Client: An arginine with tyrosines for neighbours marks this site on my target, the PHA accumulation regulator DNA-binding N-terminal domain-containing protein from Methylobacterium.

The target sequence is: MPRKKPQPILQLRRYAGSRLYDPDSKTYISAEDLQRFRMEGHRISVRDVETGQDVTEACINYRIH

My starting antibody Fv is: VH: EVQLVQSGAEVKKPGSSVKVSCKASGGTFSRHGISWVRQAPGQGLEWMGVIALILDKIDYAQKFQGRVTITADESTSTAYMELSSLRSEDTAVYYCAREGEPGAPISIQYWGQGTLVTVSS VL: NFMLTQPHSVSESPGKTVTISCTRSSGKIEYAGVQWYQQRPGSAPTTVIYEDKKRPSGVPDRFSGSIDSSSNSASLTISGLKTEDEADYYCQSLDLSNGYLVFGGGTKLTVL

Structure prediction before any mutation:
Amino acid sequence: MPRKKPQPILQLRRYAGSRLYDPDSKTYISAEDLQRFRMEGHRISVRDVETGQDVTEACINYRIH
Amino acid sequence: EVQLVQSGAEVKKPGSSVKVSCKASGGTFSRHGISWVRQAPGQGLEWMGVIALILDKIDYAQKFQGRVTITADESTSTAYMELSSLRSEDTAVYYCAREGEPGAPISIQYWGQGTLVTVSS
Amino acid sequence: NFMLTQPHSVSESPGKTVTISCTRSSGKIEYAGVQWYQQRPGSAPTTVIYEDKKRPSGVPDRFSGSIDSSSNSASLTISGLKTEDEADYYCQSLDLSNGYLVFGGGTKLTVL
């Protein structure tokens, strides 16, 4: 039942207003990667490094196109 | 182990262009930033720009905007920096550098050996 | 858009301790992080400190980094100085608004 048990939260950082970074894999994350993670049931958290604010909704909703 | 190997030294005339290559071995080439940094004789390090293929993103320092072109070929794991309209003050060692390790994209862990470009009439 | 200011040169005797400063002109240095690079004559730079105070593998623990939020500055401290530590040292930080890497002007360390 993979959809009933969420994955651990994937904690990402946003650099320069646009660069998504995964500190665990130590790599940049593309828009395609982010969409794939969501389809795999990952819970996503994105924090902007400049402001310290949670920008998860902005990153998720904007990238569905 | 990541290694960055650059093309050899070049001597150029003012007004011409130079294209320096940087071949990366190891790692996930497209998922890291490859920066270009130059150093004029007796001077400090000067950042020129970065390419990060997975982000489809190329940024240039304002000073070089319009004269520098940074490209990459993922199939050969090679980045390129081309500087046009060369002047004598562009004489420098040009380094490629891979960002991202050991902990954040703002750190550089791997440096190429440098490429001396001499611009003289 | 900011500058990182380092002293032009510092000197100290073998076995002693030296501190090299790096002051950021605008934007909070503690948010951007600071790297330190060592460049020996004729060589490419190498990283000695990343993320303010972390050491890459193979860098001796006599190299340490720190941040002073009140003066908006970073410091590289080298204890037990050796003649091989004679090099140029550069701090580097990130412009958080555009992702540009910004280097300090460099400090020439002389070990007398």

Consultant: Nothing here is measured; every structure and every effect on binding is a model's prediction. HC and LC denote the antibody's heavy and light chains, each numbered sequentially, and the parent is the best design so far.

Client: Does HC Ala52 to Ile render the antibody less effective at binding?

Consultant: No, it is predicted to be far more effective. The starting design has no reliable pose, whereas Ile52, in CDR-H2, rests against target Arg19 and Tyr28. Its larger side chain probably fills space that alanine leaves empty. This mutant becomes the parent.

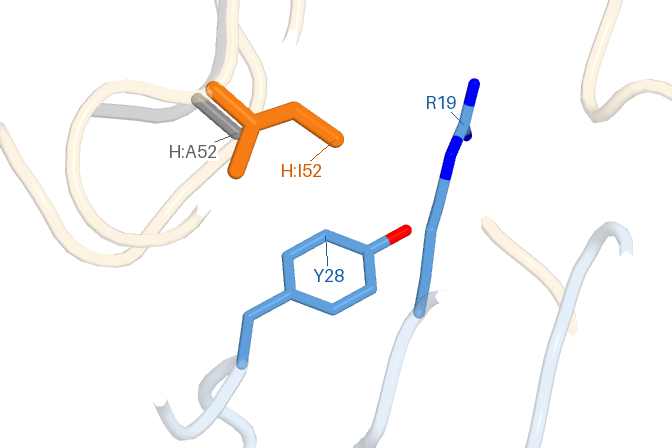
HC Ala52 to Ile beside target Arg19 and Tyr28, with the old side chain gray, the new one orange and the target's residues blue. Only one of the repeated predictions is pictured each time, with dashes for its possible hydrogen bonds; the description keeps to bonds found in a majority of the models.

Client: What's the binding verdict on HC Leu55 to Phe with HC Glu99 to His?

Consultant: Unfavorable: much weaker predicted binding. In the parent, Leu55 in CDR-H2 lies against target Arg19 and Tyr28, and Glu99 in CDR-H3 grazes Tyr28. The mutant has no dependable pose, and neither mutation can be blamed individually.

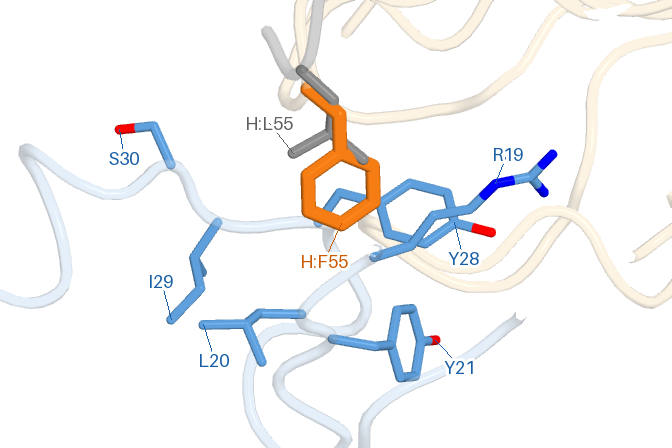
HC Leu55 to Phe, laid onto the parent's pose, near target Arg19, Tyr28 and Ile29.

Client: What would you expect HC Asp59 to Asn with LC Leu94 to Asp to do to binding?

Consultant: Probably strengthen it. In CDR-L3, Asp94 hydrogen-bonds to target Tyr15, where leucine only made packing contact, while HC position 59 gives up its salt bridge to target Arg19. HC Lys57 and Pro102 gain contacts, and HC Arg31 loses some. Both mutations carry forward.

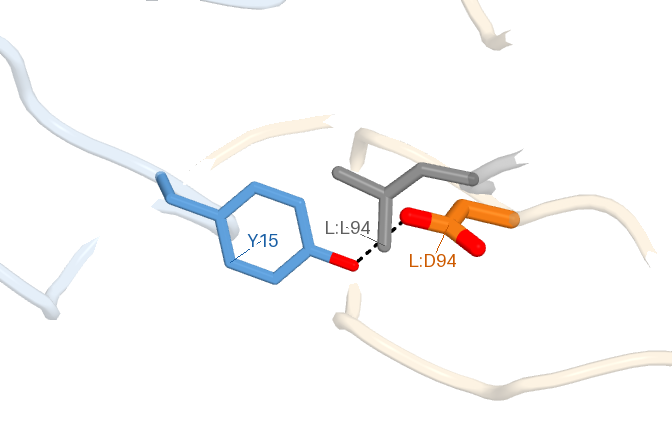
LC Leu94 to Asp beside target Tyr15.

Client: Say whether changing LC Asp94 back to Leu hurts or helps.

Consultant: It hurts predicted binding badly. The hydrogen bond disappears, leucine scarcely reaches target Tyr15, and the neighbouring HC contacts largely revert. This isolates Asp94 as the useful half of the previous pair, perhaps because a small polar group suits the tyrosine's surroundings. The parent keeps it.

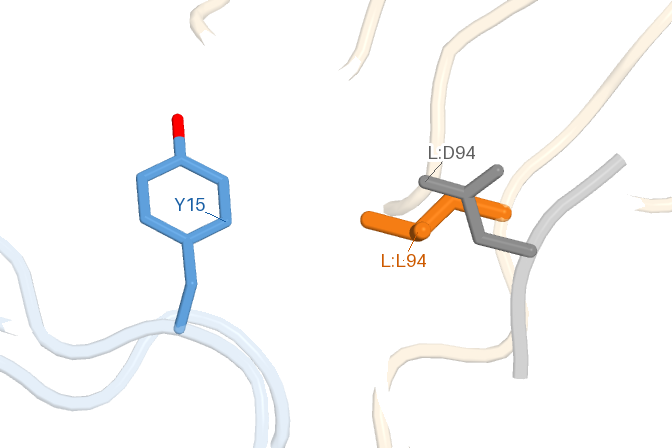
LC Asp94 to Leu beside target Tyr15.

Client: Is LC Gly99 to Thr a help, a hindrance, or neither?

Consultant: A major hindrance, by prediction. This CDR-L3 glycine brushes target Tyr15, Ala16 and Arg19, and with threonine no convincing pose emerges. The loop may need glycine's small size or backbone freedom.

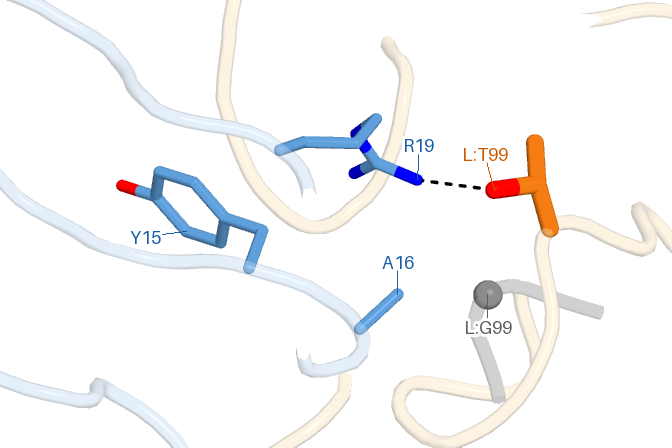
LC Gly99 to Thr near target Tyr15, Ala16 and Arg19.

Client: Tell me what LC Leu96 to His does to affinity.

Consultant: It leaves computed affinity about unchanged, so the parent stays. Like leucine, histidine at this CDR-L3 position sits against target Tyr15, Val49 and Glu50. It also keeps the hydrogen bond to target Ala16, which joins backbones and needs no particular side chain.

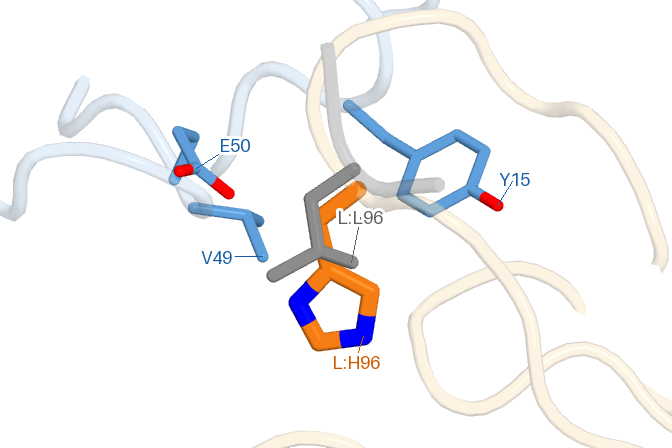
LC Leu96 to His near target Tyr15, Val49 and Glu50.

Client: Do HC Lys57 to Leu and HC Asn59 to Asp together make binding less effective?

Consultant: No; it is modelled as about equally effective. In CDR-H2, position 57 trades a hydrogen bond to target Ser18 for packing against Arg19, and Asp59 restores its salt bridge to that arginine. The changes may cancel, or may matter little. The parent stands.

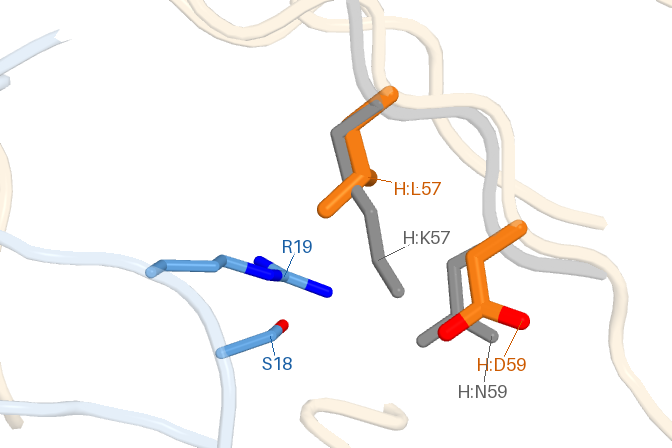
HC Lys57 to Leu and Asn59 to Asp beside target Ser18 and Arg19.

Client: What's the verdict on LC Asp95 to Pro with LC Ser97 to Ile?

Consultant: Unfavorable: far weaker expected binding. In the parent, Asp95 only skims target Tyr15, and Ser97 skims target Ala16, Gly17 and Glu50, yet the mutant has no settled pose. Proline might distort CDR-L3, or isoleucine might crowd the target's loops.

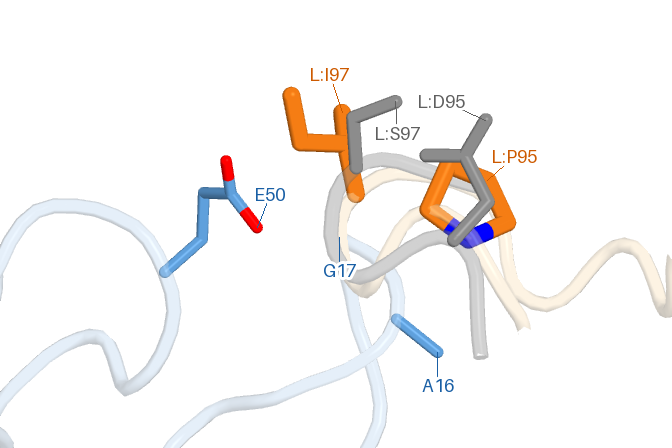
LC Ser97 to Ile and Asp95 to Pro near target Ala16, Gly17 and Glu50.

Client: What would you expect from combining HC Arg31 to Tyr, HC Ala104 to Ser, LC Gly99 to Pro and LC Leu101 to Asp?

Consultant: Probably much weaker binding. In the parent, Ala104 presses on target Tyr15, both LC residues touch it lightly, and Arg31 in CDR-H1 grazes target Tyr28. The mutant cannot be placed reliably. Losing Gly99 is a suspect, given the threonine result, but any of the four could contribute.

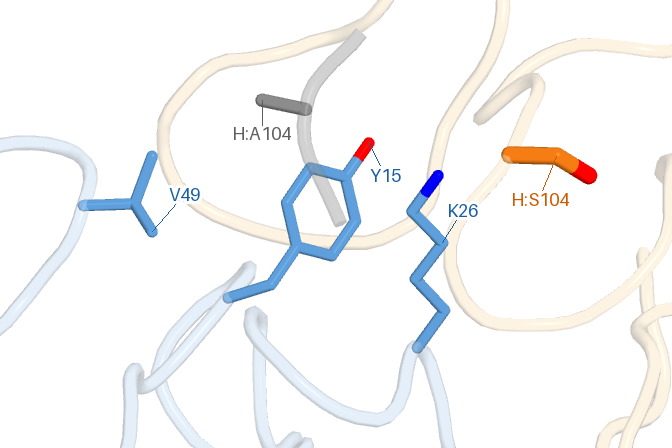
HC Ala104 to Ser, laid onto the parent's pose, near target Tyr15, Lys26 and Val49.

Client: Does HC Gly103 to Glu hurt or help?

Consultant: It hurts greatly in the prediction. This CDR-H3 glycine just meets target Tyr15 and Tyr21, and glutamate leaves no trustworthy pose. A long, charged side chain probably fits poorly beside those rings.

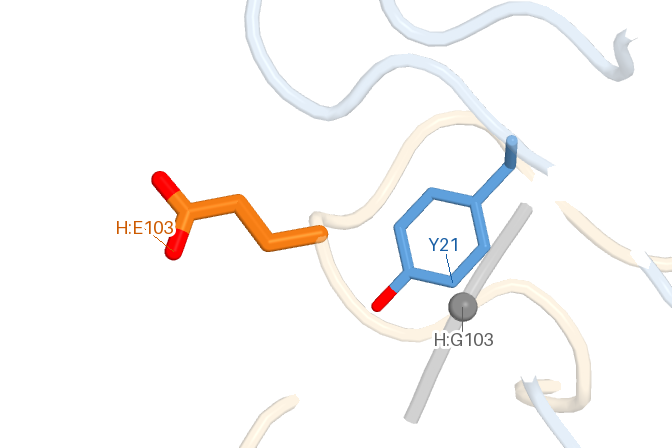
HC Gly103 to Glu, laid onto the parent's pose, near target Tyr21.

Client: Could you give me your verdict on HC Ile52 to Leu: help, hindrance or neither?

Consultant: A large predicted hindrance. Both isomers contact target Arg19 and Tyr28, so the local contacts don't explain it. Elsewhere, LC Asp94 and Leu96 lose interactions with target Tyr15, while HC Glu99 and Gly103 gain polar contacts. Isoleucine's branching near the backbone may affect how the antibody seats.

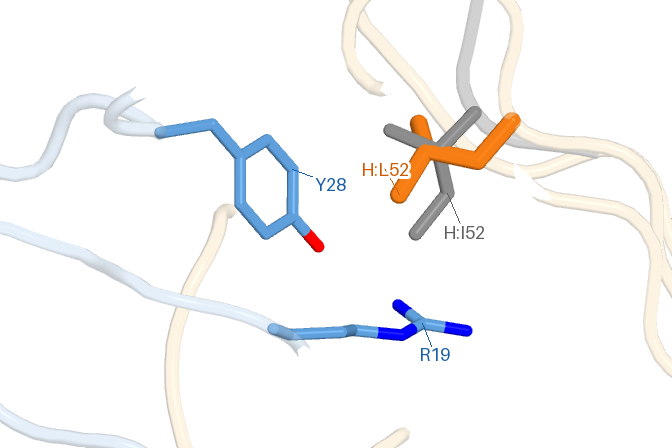
HC Ile52 to Leu beside target Arg19 and Tyr28.

Client: Tell me what LC Leu96 to Lys does to affinity.

Consultant: It leaves predicted affinity essentially unchanged, and leucine stays. Lysine retains the packing on target Tyr15 and Val49 and the backbone bond to Ala16, though not the packing on Glu50. Its hydrocarbon stem can apparently stand in for leucine, as histidine's ring does.

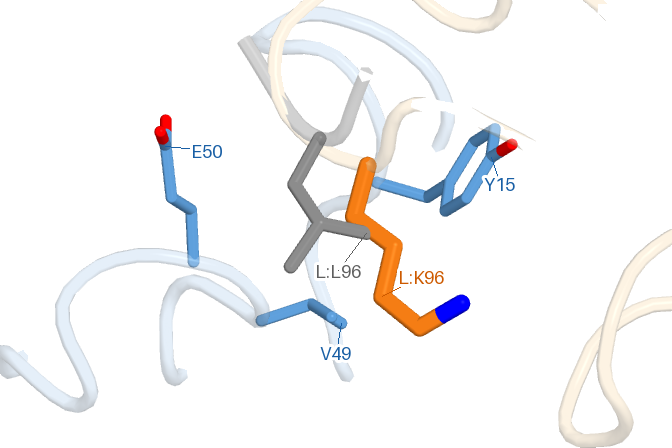
LC Leu96 to Lys near target Tyr15, Val49 and Glu50.

Client: Is the antibody less effective with HC Leu55 to Phe, HC Lys57 to Asp, HC Glu101 to Asp and LC Lys28 to Ser?

Consultant: Yes, far less effective, as modelled. Phe55 keeps leucine's partners and adds target Ile29. Asp57 swaps the bond to target Ser18 for a salt bridge to Arg19, and Asp101 adds a salt bridge to its packing on target Lys26. LC position 28 has no steady contact either way. These apparent gains don't explain the drop. Phe55 appears in two poor mutants, but never alone.

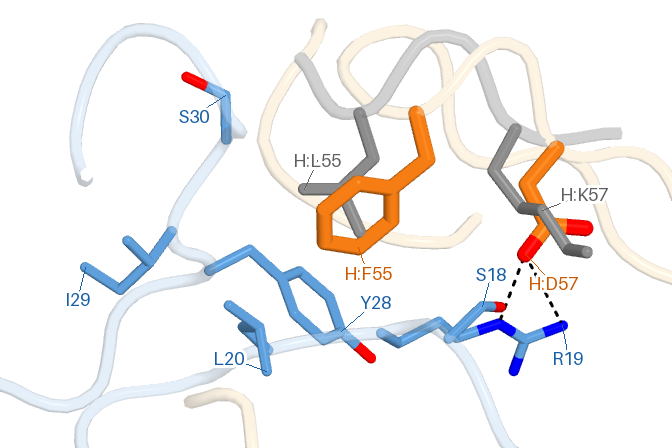
HC Leu55 to Phe and Lys57 to Asp near target Ser18, Arg19, Tyr28 and Ile29.

Client: What's the verdict on HC Lys57 to Leu, HC Asn59 to Asp, HC Ala104 to Pro and LC Asp95 to Met?

Consultant: Favorable: stronger predicted binding, making this the parent. Where alanine meets only target Tyr15, Pro104 nestles against Tyr15, Tyr21 and Val49, and its ring may also stiffen CDR-H3. HC Glu99 and Ile106 now engage target Arg19, and the HC Gly103 backbone bonds to Tyr15. LC Asp94 loses its bond to that tyrosine, so the bond itself seems dispensable here.

Leu57 makes only glancing contact, and Asp59 and Met95 make no steady contact. Since the mutations at 57 and 59 are neutral as a pair, Pro104 is a plausible cause, but no mutant separates it from Met95.

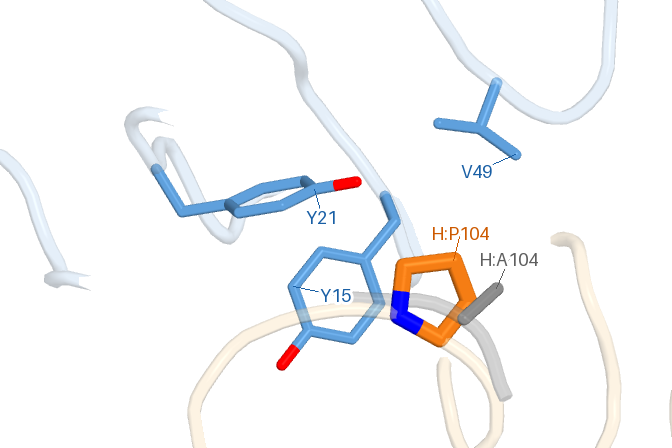
HC Ala104 to Pro beside target Tyr15, Tyr21 and Val49.

Client: What would you expect HC Ile106 to Tyr with LC Asn98 to Gly to do to binding?

Consultant: Probably weaken it greatly. Ile106 in CDR-H3 lies against target Tyr15 and Arg19, whereas tyrosine merely grazes Tyr15. LC position 98 touches lightly either way. Arg19's salt bridge shifts from HC Glu99 to HC Asp59, and LC Ser97 loses its backbone bond to target Gly17. Tyrosine may be too bulky, or glycine may loosen CDR-L3.

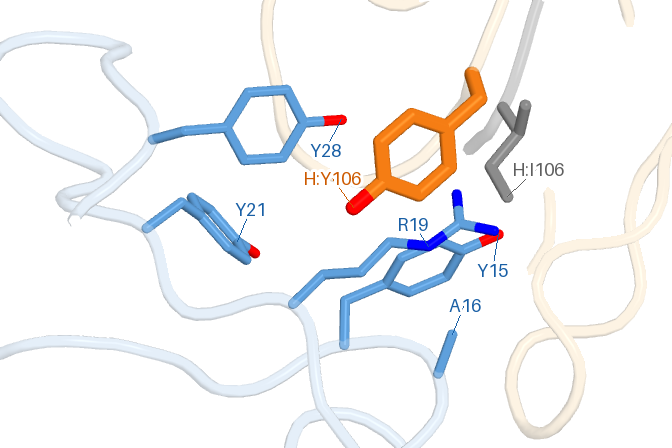
HC Ile106 to Tyr near target Tyr15, Arg19, Tyr21 and Tyr28.

Client: Which design ranks highest overall?

Consultant: The one carrying HC Ala52 to Ile, Lys57 to Leu and Ala104 to Pro, with LC Leu94 to Asp and Asp95 to Met. HC position 59 is back to its starting aspartate. Its predicted binding is far better than the start's, and its interface is modelled with confidence.

Its sequence is: VH: EVQLVQSGAEVKKPGSSVKVSCKASGGTFSRHGISWVRQAPGQGLEWMGVIILILDLIDYAQKFQGRVTITADESTSTAYMELSSLRSEDTAVYYCAREGEPGPPISIQYWGQGTLVTVSS VL: NFMLTQPHSVSESPGKTVTISCTRSSGKIEYAGVQWYQQRPGSAPTTVIYEDKKRPSGVPDRFSGSIDSSSNSASLTISGLKTEDEADYYCQSDMLSNGYLVFGGGTKLTVL

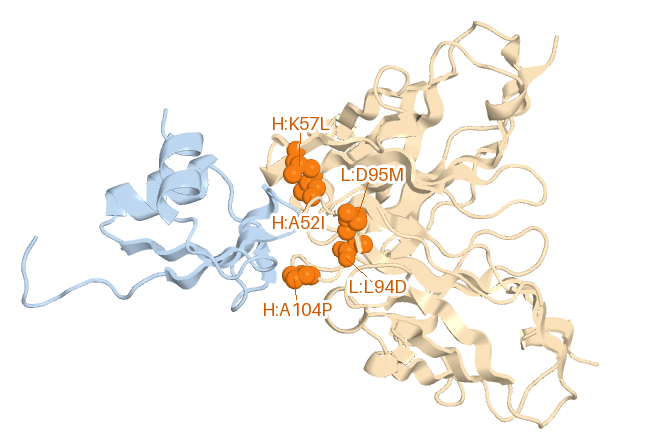
The whole final complex, with the target pale blue, the antibody pale orange and side chains that differ from the start as orange spheres.

Client: So what does this target want from a binder?

Consultant: The predictions favor closely fitted nonpolar side chains around its arginine and tyrosines. HC Ile52 and Leu55 cover target Arg19 and Tyr28, with HC Ile54 and Pro102 also against Tyr28. HC Pro104 meets target Tyr15, Tyr21 and Val49, HC Ile106 spans Tyr15 and Arg19, and HC Glu99 supplies the arginine's counter-charge.

Single mutations give the firmest evidence, favoring isoleucine over alanine or leucine at HC 52, aspartate over leucine at LC 94, and glycine at HC 103 and LC 99. LC 96 is forgiving, accepting leucine, histidine or lysine.

The predictions argue against enlarging those glycines and, less certainly, against aromatic rings at HC 55 or 106 and proline at LC 95 or 99. They give no reason to chase extra salt bridges, since fit appears to matter more at this site.